# Tuning a nanobody against an ACT domain protein

The target is an ACT domain-containing protein from an unclassified Candidatus Omnitrophota bacterium, and the sequence here may be just one domain of it.

Target sequence: MIKNVKLAKEIVVMAEHKPGVFAAVASVLADRGISMTAVSAQAAGGVGLINFVADEHLRACDLLRKKKMPYHENGVLLVEVDDKPGIFRKLTSILASKKINILNVYGSAVKTYESCLLVLSTDNNQKASVLLRNAI

Starting nanobody: QVQLAETGGGLVQPGGARTLSCAASESILSIHYMGWYRQAPGKPRELVAEILNTGNTFYGDSLKGRFTISRDNAANTVNLQMNNLAPEDTALYYCNASIKIRFFTYSYWGQGTQVTVSS

Backbone model:
Amino acid sequence: MIKNVKLAKEIVVMAEHKPGVFAAVASVLADRGISMTAVSAQAAGGVGLINFVADEHLRACDLLRKKKMPYHENGVLLVEVDDKPGIFRKLTSILASKKINILNVYGSAVKTYESCLLVLSTDNNQKASVLLRNAI
Amino acid sequence: QVQLAETGGGLVQPGGARTLSCAASESILSIHYMGWYRQAPGKPRELVAEILNTGNTFYGDSLKGRFTISRDNAANTVNLQMNNLAPEDTALYYCNASIKIRFFTYSYWGQGTQVTVSS
Repeated sequence: MIKNVKLAKEIVVMAEHKPGVFAAVASVLADRGISMTAVSAQAAGGVGLINFVADEHLRACDLLRKKKMPYHENGVLLVEVDDKPGIFRKLTSILASKKINILNVYGSAVKTYESCLLVLSTDNNQKASVLLRNAI
Repeated sequence: QVQLAETGGGLVQPGGARTLSCAASESILSIHYMGWYRQAPGKPRELVAEILNTGNTFYGDSLKGRFTISRDNAANTVNLQMNNLAPEDTALYYCNASIKIRFFTYSYWGQGTQVTVSS
């Protein structure tokens, strides 16, 4: 079910919604061999929002800064889970039992179905990390 | 768990050359990323050179013609050849390695080796 839990950071790029913004971010990272392990991209009201976890977080931030691409960082949980029915019920149950709210969640696209990565944002990531790690 | 050990530091004359070596406790062929960083007193740590498991290399700004990163598979080391050294190259040089295990990346640092270029 829950295989691993790690406190980490995501990168958030917020920009005017124009064709090619996501492609520009992806291209800059790919040129340095940096993978976007999980990504969520959305647009509303003329603004584009890209949340992602890089496999080399500090290198990604340094690169975005050097390319003058504004970004910020948020604390998140990285949760590796088995891709089986009821995993979200288990995760939400554990967190709800201690009144921890999930603020955002997205996941990796994984070709192998052995497991996947979830990126969680909560109102208490430290406590959530302990609770989820105890459920491994 | 990867342990990294830097060697090759010391005092060098301006214009001189030096090779730093980073020995790893694991096979360097299985390590996703290895890099050399440096930190001079009062300055932030900066990238000197890096090498991916694909063999691709990248260098810090204005260091590429003077510095070369390479692998020595027989010695299981990642080496930094430094040429035409100047006093501004005086710094503590660190080896860094990243290992990917499934979805997670783990980073390891050596203790560093001092390079001092006399004035």

The target's site spans helical Arg32 and Arg59, loop residues Gly33, Asp55 and Glu56, and strands bearing Leu78, Glu80 and Leu117. Numbering runs sequentially along each chain, without an antibody scheme. All structures and outcomes come from computation, not from experiment.

## p.Phe58Ile

The binder's Phe58, in CDR2, rests against the target's Arg32. What verdict does isoleucine earn? Unfavourable: predicted binding goes down. Ile58 still touches Arg32, but a flat ring may suit arginine's planar tip better.

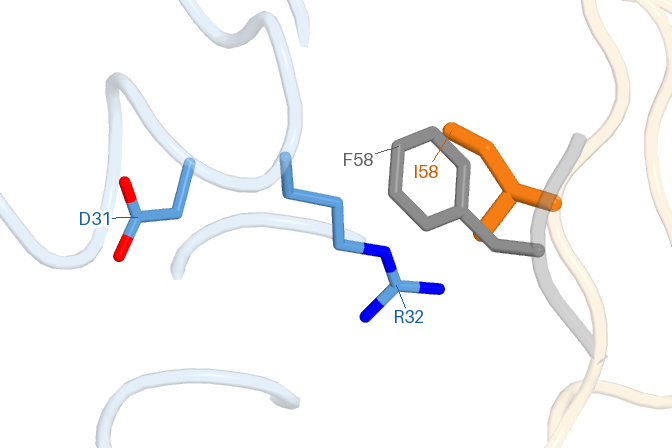
p.Phe58Ile near the target's Asp31 and Arg32, with the old side chain gray, the new one orange and target residues blue. Only one of the repeated predictions is pictured each time, with dashes for its possible hydrogen bonds; the description keeps to bonds found in a majority of the models.

## p.Tyr33Arg

In CDR1, the binder's Tyr33 leans on the target's Arg59. How does arginine change things? Modelled binding improves, making this the best design so far. Arg33 forms a salt bridge with the target's Glu56 and hydrogen-bonds to the backbone of Arg32 and Gly33, apparently outweighing repulsion from Arg59. The binder's His32 and Tyr37 also gain hydrogen bonds.

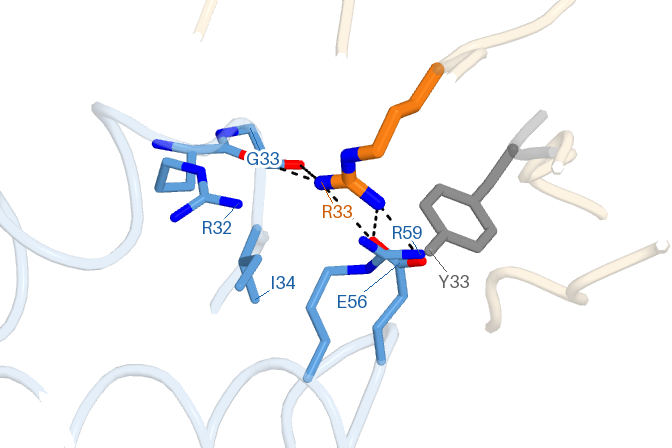
p.Tyr33Arg with the target's Arg32, Gly33, Glu56 and Arg59.

## p.Phe103Tyr

The binder's Phe103, in CDR3, lies against the target's Thr37, Glu80, Ser115, Cys116 and Leu117. Is there any benefit from tyrosine? None: it is a large predicted liability. Tyr103 hydrogen-bonds to the backbone of the target's Thr112 and Ser115, but loses Thr37, while CDR1 loses backbone contacts. Accommodating the hydroxyl may pull the binder out of position.

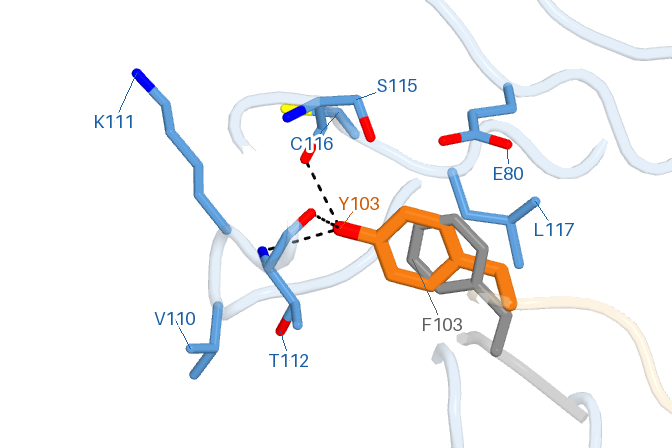
p.Phe103Tyr with the target's Glu80, Thr112, Ser115, Cys116 and Leu117.

## p.Ser107Asp

The binder's Ser107, in CDR3, only grazes the target's Arg59. Does aspartate enhance affinity? Yes, in the prediction, and the swap joins Arg33 in the best design so far. Asp107 forms a salt bridge with Arg59 as the binder's Glu50 gives up its own, and the binder's His32 gains a hydrogen bond to Glu56. Arg59 probably benefits from a better-placed acid.

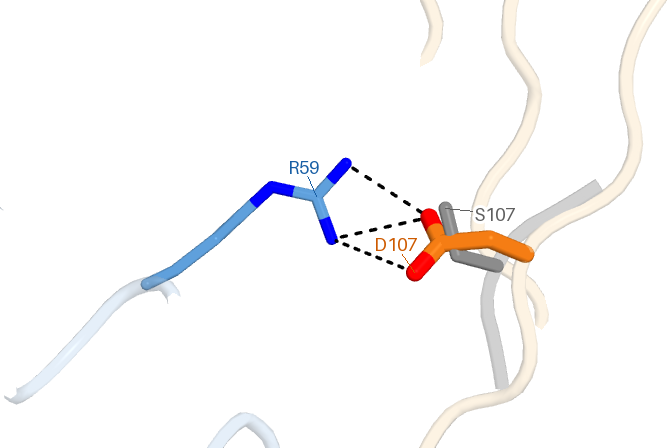
p.Ser107Asp with the target's Arg59.

## p.Thr105Ala

The binder's Thr105, in CDR3, touches the target's Asp55 and Glu56, hydrogen-bonding to Asp55's backbone through both side chain and backbone. How would alanine fare? Likely better than the best design so far, so it is carried forward. Ala105 keeps the backbone pairing and the Glu56 contact. Losing a hydrogen bond does not explain a gain, though a smaller residue may fit more easily.

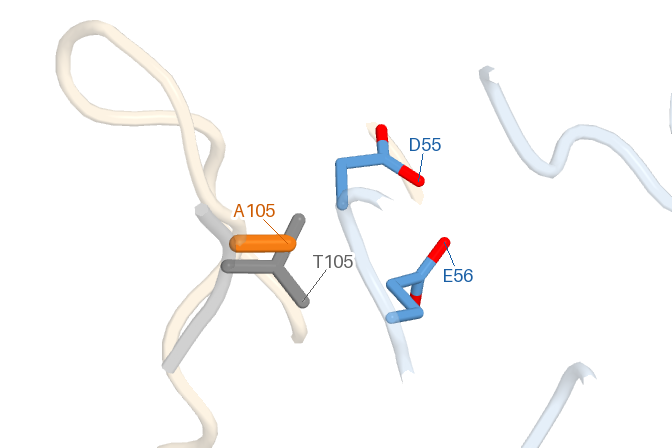
p.Thr105Ala with the target's Asp55 and Glu56.

## p.Phe104Leu

The binder's Phe104, in CDR3, nestles against the target's Val53, Asp55, Leu78 and Leu117. Is leucine enhancing, neutral or detrimental? Neutral for computed affinity, and phenylalanine stays. Leu104 touches the target's Lys6 and Leu78, suggesting that hydrophobic bulk can serve here without a ring.

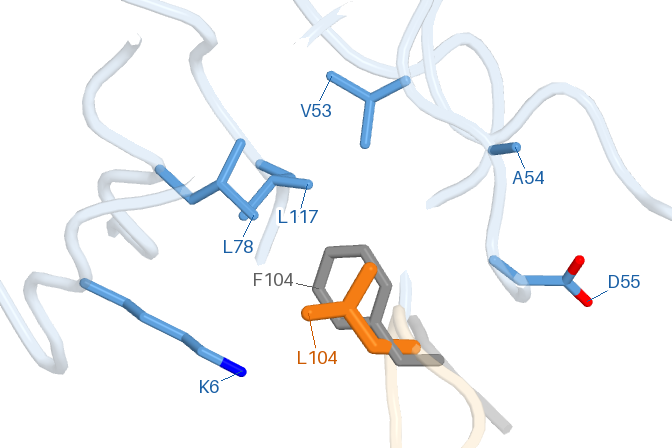
p.Phe104Leu with the target's Lys6, Val53, Asp55, Leu78 and Leu117.

## p.Ser98Val

The binder's Ser98, in CDR3, hydrogen-bonds to the target's Glu56. What is the verdict on valine? Strongly unfavourable: predicted binding falls sharply. Val98 has no hydroxyl to offer, and the binder's His32 and Asn96 lose their bonds to Glu56 and Arg59. The serine seems to support a wider polar network.

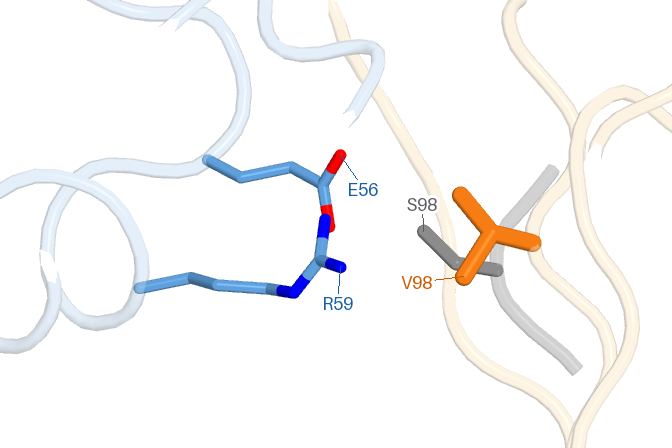
p.Ser98Val with the target's Glu56 and Arg59.

## p.Phe104Pro

Back at the binder's Phe104, which covers the target's Val53, Leu78 and Leu117, what does proline do? It impairs modelled binding. Pro104 merely brushes the target's Lys6 and Asp55, and the binder's Phe103 loses contacts too. Unlike leucine, proline is probably too short and rigid for this patch.

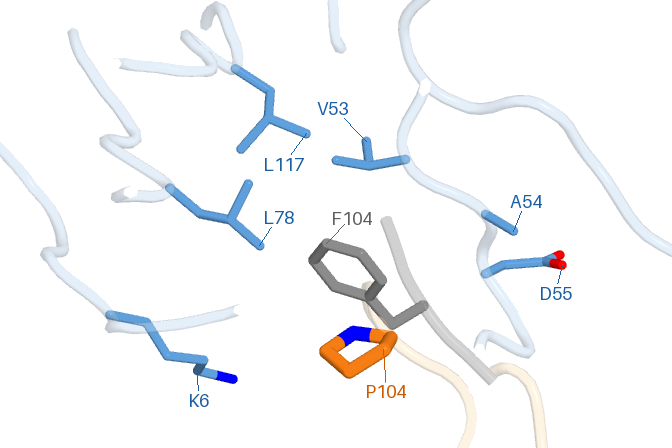
p.Phe104Pro with the target's Lys6, Val53, Asp55, Leu78 and Leu117.

## p.Arg102Glu

The binder's Arg102, in CDR3, forms a salt bridge with the target's Glu80, hydrogen-bonds to Ser115 and touches Tyr113. Does glutamate bring any benefit? No, it is a predicted liability. Glu102 loses those interactions and sits near Glu80, probably turning attraction into repulsion.

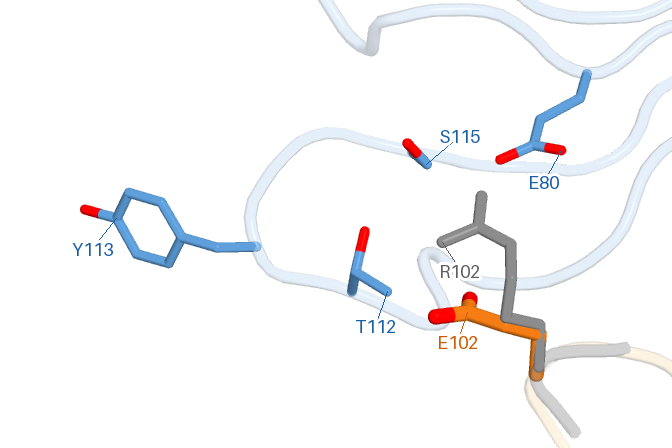
p.Arg102Glu with the target's Glu80, Tyr113 and Ser115.

## p.His32Leu

In CDR1, the binder's His32 hydrogen-bonds to the target's Glu56 and Gly33 backbone. Does leucine raise affinity? No, computed affinity is diminished. Leu32 only skims these residues, and its nonpolar side chain seems a poor match for them.

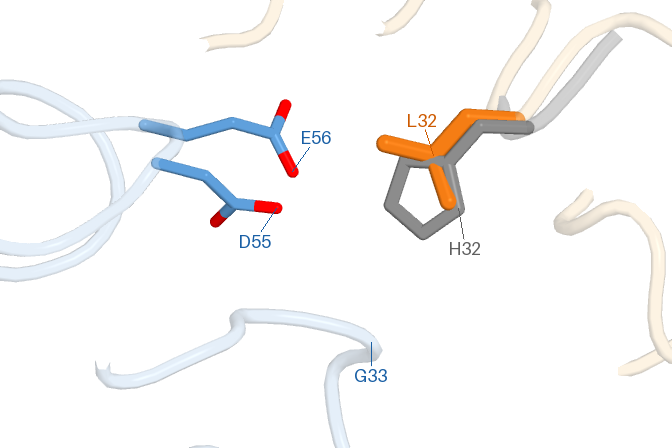
p.His32Leu with the target's Gly33, Asp55 and Glu56.

## p.Arg33Glu

The binder's Arg33 pairs with the target's Glu56 and the backbone of Arg32 and Gly33, close to Arg59. How would glutamate fare? Likely far worse than the best design so far. The variant yields no reliable binding pose, so its contacts are unknown. Plausibly, an acid repels Glu56 and cannot donate hydrogen bonds to the backbone.

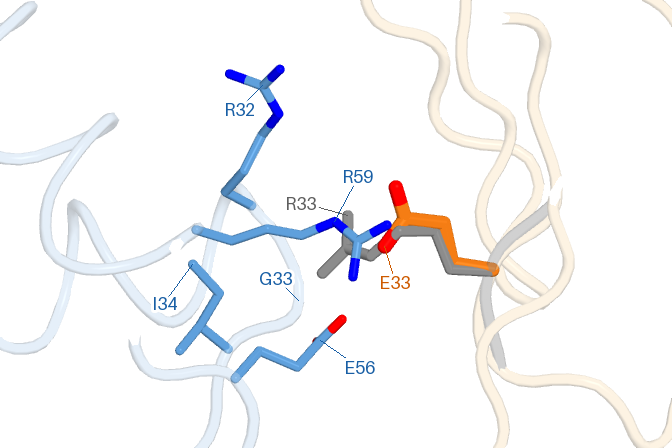
p.Arg33Glu laid onto the earlier design's pose, with the target's Arg32, Gly33, Glu56 and Arg59.

## p.Arg33Ser

The binder's Arg33 reaches the target's Glu56 but carries the same charge as nearby Arg32 and Arg59. Does small, uncharged serine help, hurt or change nothing? It is highly detrimental to predicted binding. Ser33 scarcely reaches Arg59 and loses the salt bridge and backbone bonds. Arginine's length and polar tip appear well worth the repulsion.

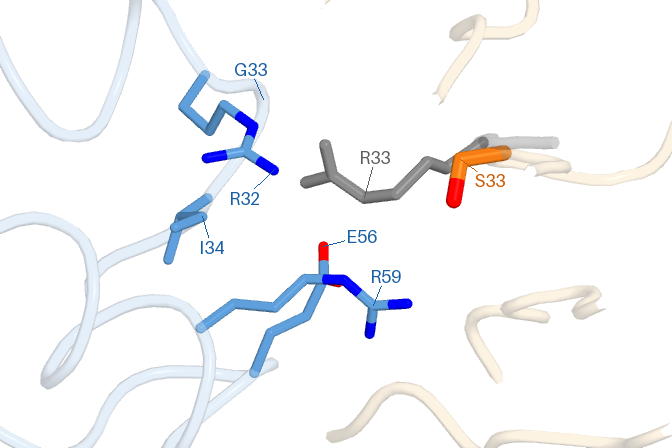
p.Arg33Ser with the target's Arg32, Gly33, Glu56 and Arg59.

## p.His32Tyr

The binder's His32 links the target's Gly33 and Glu56. What verdict does the larger ring of tyrosine get? Unfavourable: expected binding drops. Tyr32 rests on Gly33 without hydrogen-bonding to either partner, perhaps because its hydroxyl lies too far out.

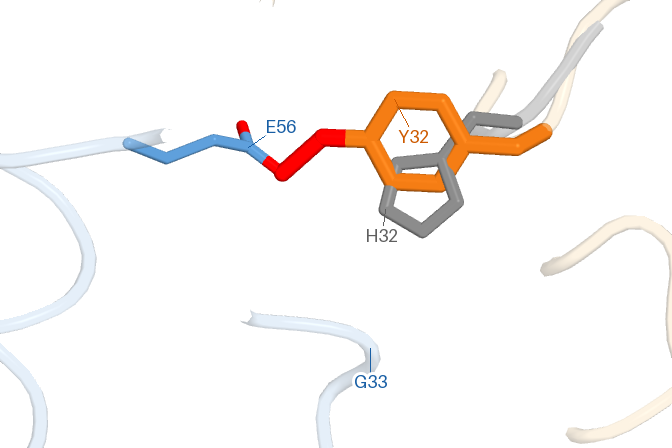
p.His32Tyr with the target's Gly33 and Glu56.

## p.His32Lys

The same binder histidine hydrogen-bonds to the target's Gly33 and acidic Glu56. What is the outcome with lysine? Modelled binding is impaired, even though Lys32 keeps the Gly33 bond and forms salt bridges with Asp55 and Glu56. The binder's Asn96 loses its bond to Arg59, but the contacts do not clearly explain the drop. Histidine's compact shape may matter alongside its polarity.

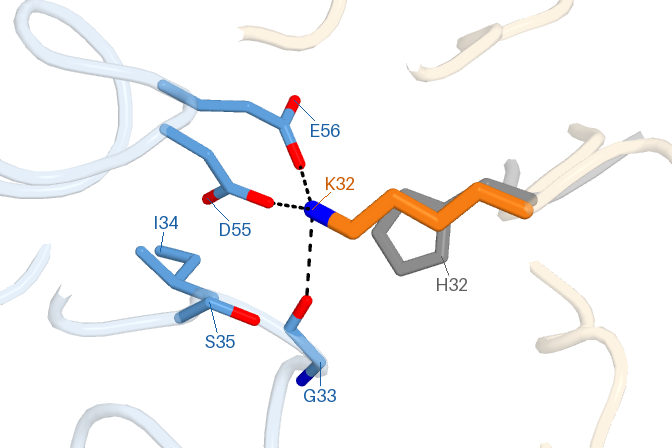
p.His32Lys with the target's Gly33, Asp55 and Glu56.

## p.Phe58Tyr

The binder's Phe58 still sits against the target's Arg32. Does adding a hydroxyl bring any benefit? None: predicted binding weakens. Tyr58 makes the same contact, leaving the loss unexplained. A ring alone is evidently not enough.

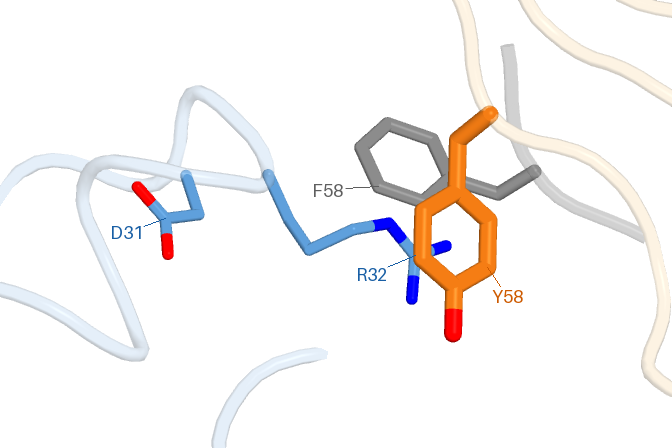
p.Phe58Tyr with the target's Asp31 and Arg32.

## p.Glu50Tyr

In CDR2, the binder's Glu50 forms a salt bridge with the target's Arg32. Does tyrosine enhance affinity? No, computed affinity is greatly diminished. The pose shifts, Tyr50 hydrogen-bonds to the target's Arg59 instead, and CDR1 loses bonds to the target's backbone. Lost charge, added bulk or both may be responsible.

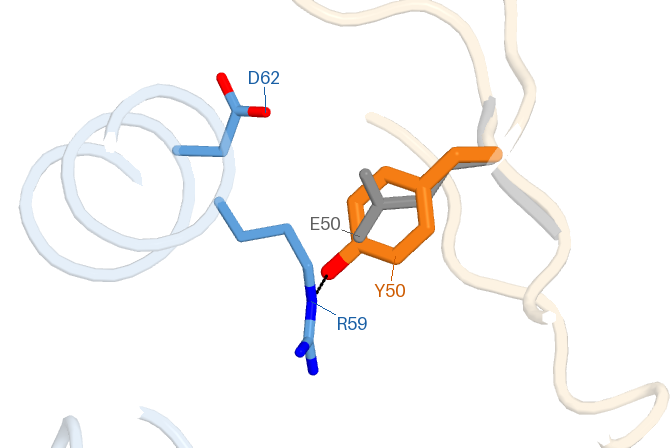
p.Glu50Tyr, with the old binder laid onto the new pose, near the target's Arg59 and Asp62.

## What this target wants

The best design overall carries p.Tyr33Arg, p.Ser107Asp and p.Thr105Ala. It is predicted to bind far better than the start, with a confidently modelled interface.

Final nanobody: QVQLAETGGGLVQPGGARTLSCAASESILSIHRMGWYRQAPGKPRELVAEILNTGNTFYGDSLKGRFTISRDNAANTVNLQMNNLAPEDTALYYCNASIKIRFFAYDYWGQGTQVTVSS

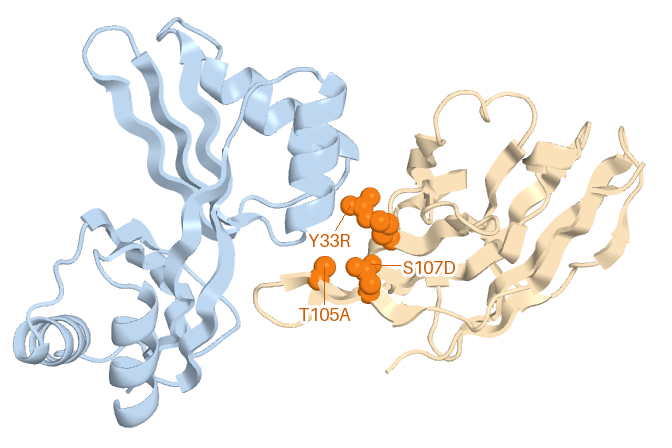
The final complex, with the target pale blue, the binder pale orange and side chains that differ from the start as orange spheres.

The predictions favor matched charges: the binder's Glu50 and Asp107 facing the target's Arg32 and Arg59, and the binder's Arg33 and Arg102 facing the target's Glu56 and Glu80. Around the target's Glu56, they favor the binder's His32 and Ser98 as compact hydrogen-bonding partners, with little Ala105 pairing backbones with Asp55. For packing, they prefer phenylalanine at binder positions 58 and 103, and phenylalanine or leucine at 104.

On the binder, they argue against acids at 33 or 102, shortening Arg33, nonpolar residues at 32 or 98, proline at 104 and tyrosine at 50, 58 or 103. New polar contacts alone are no guarantee: Tyr103 and Lys32 both make them, yet are predicted to bind worse.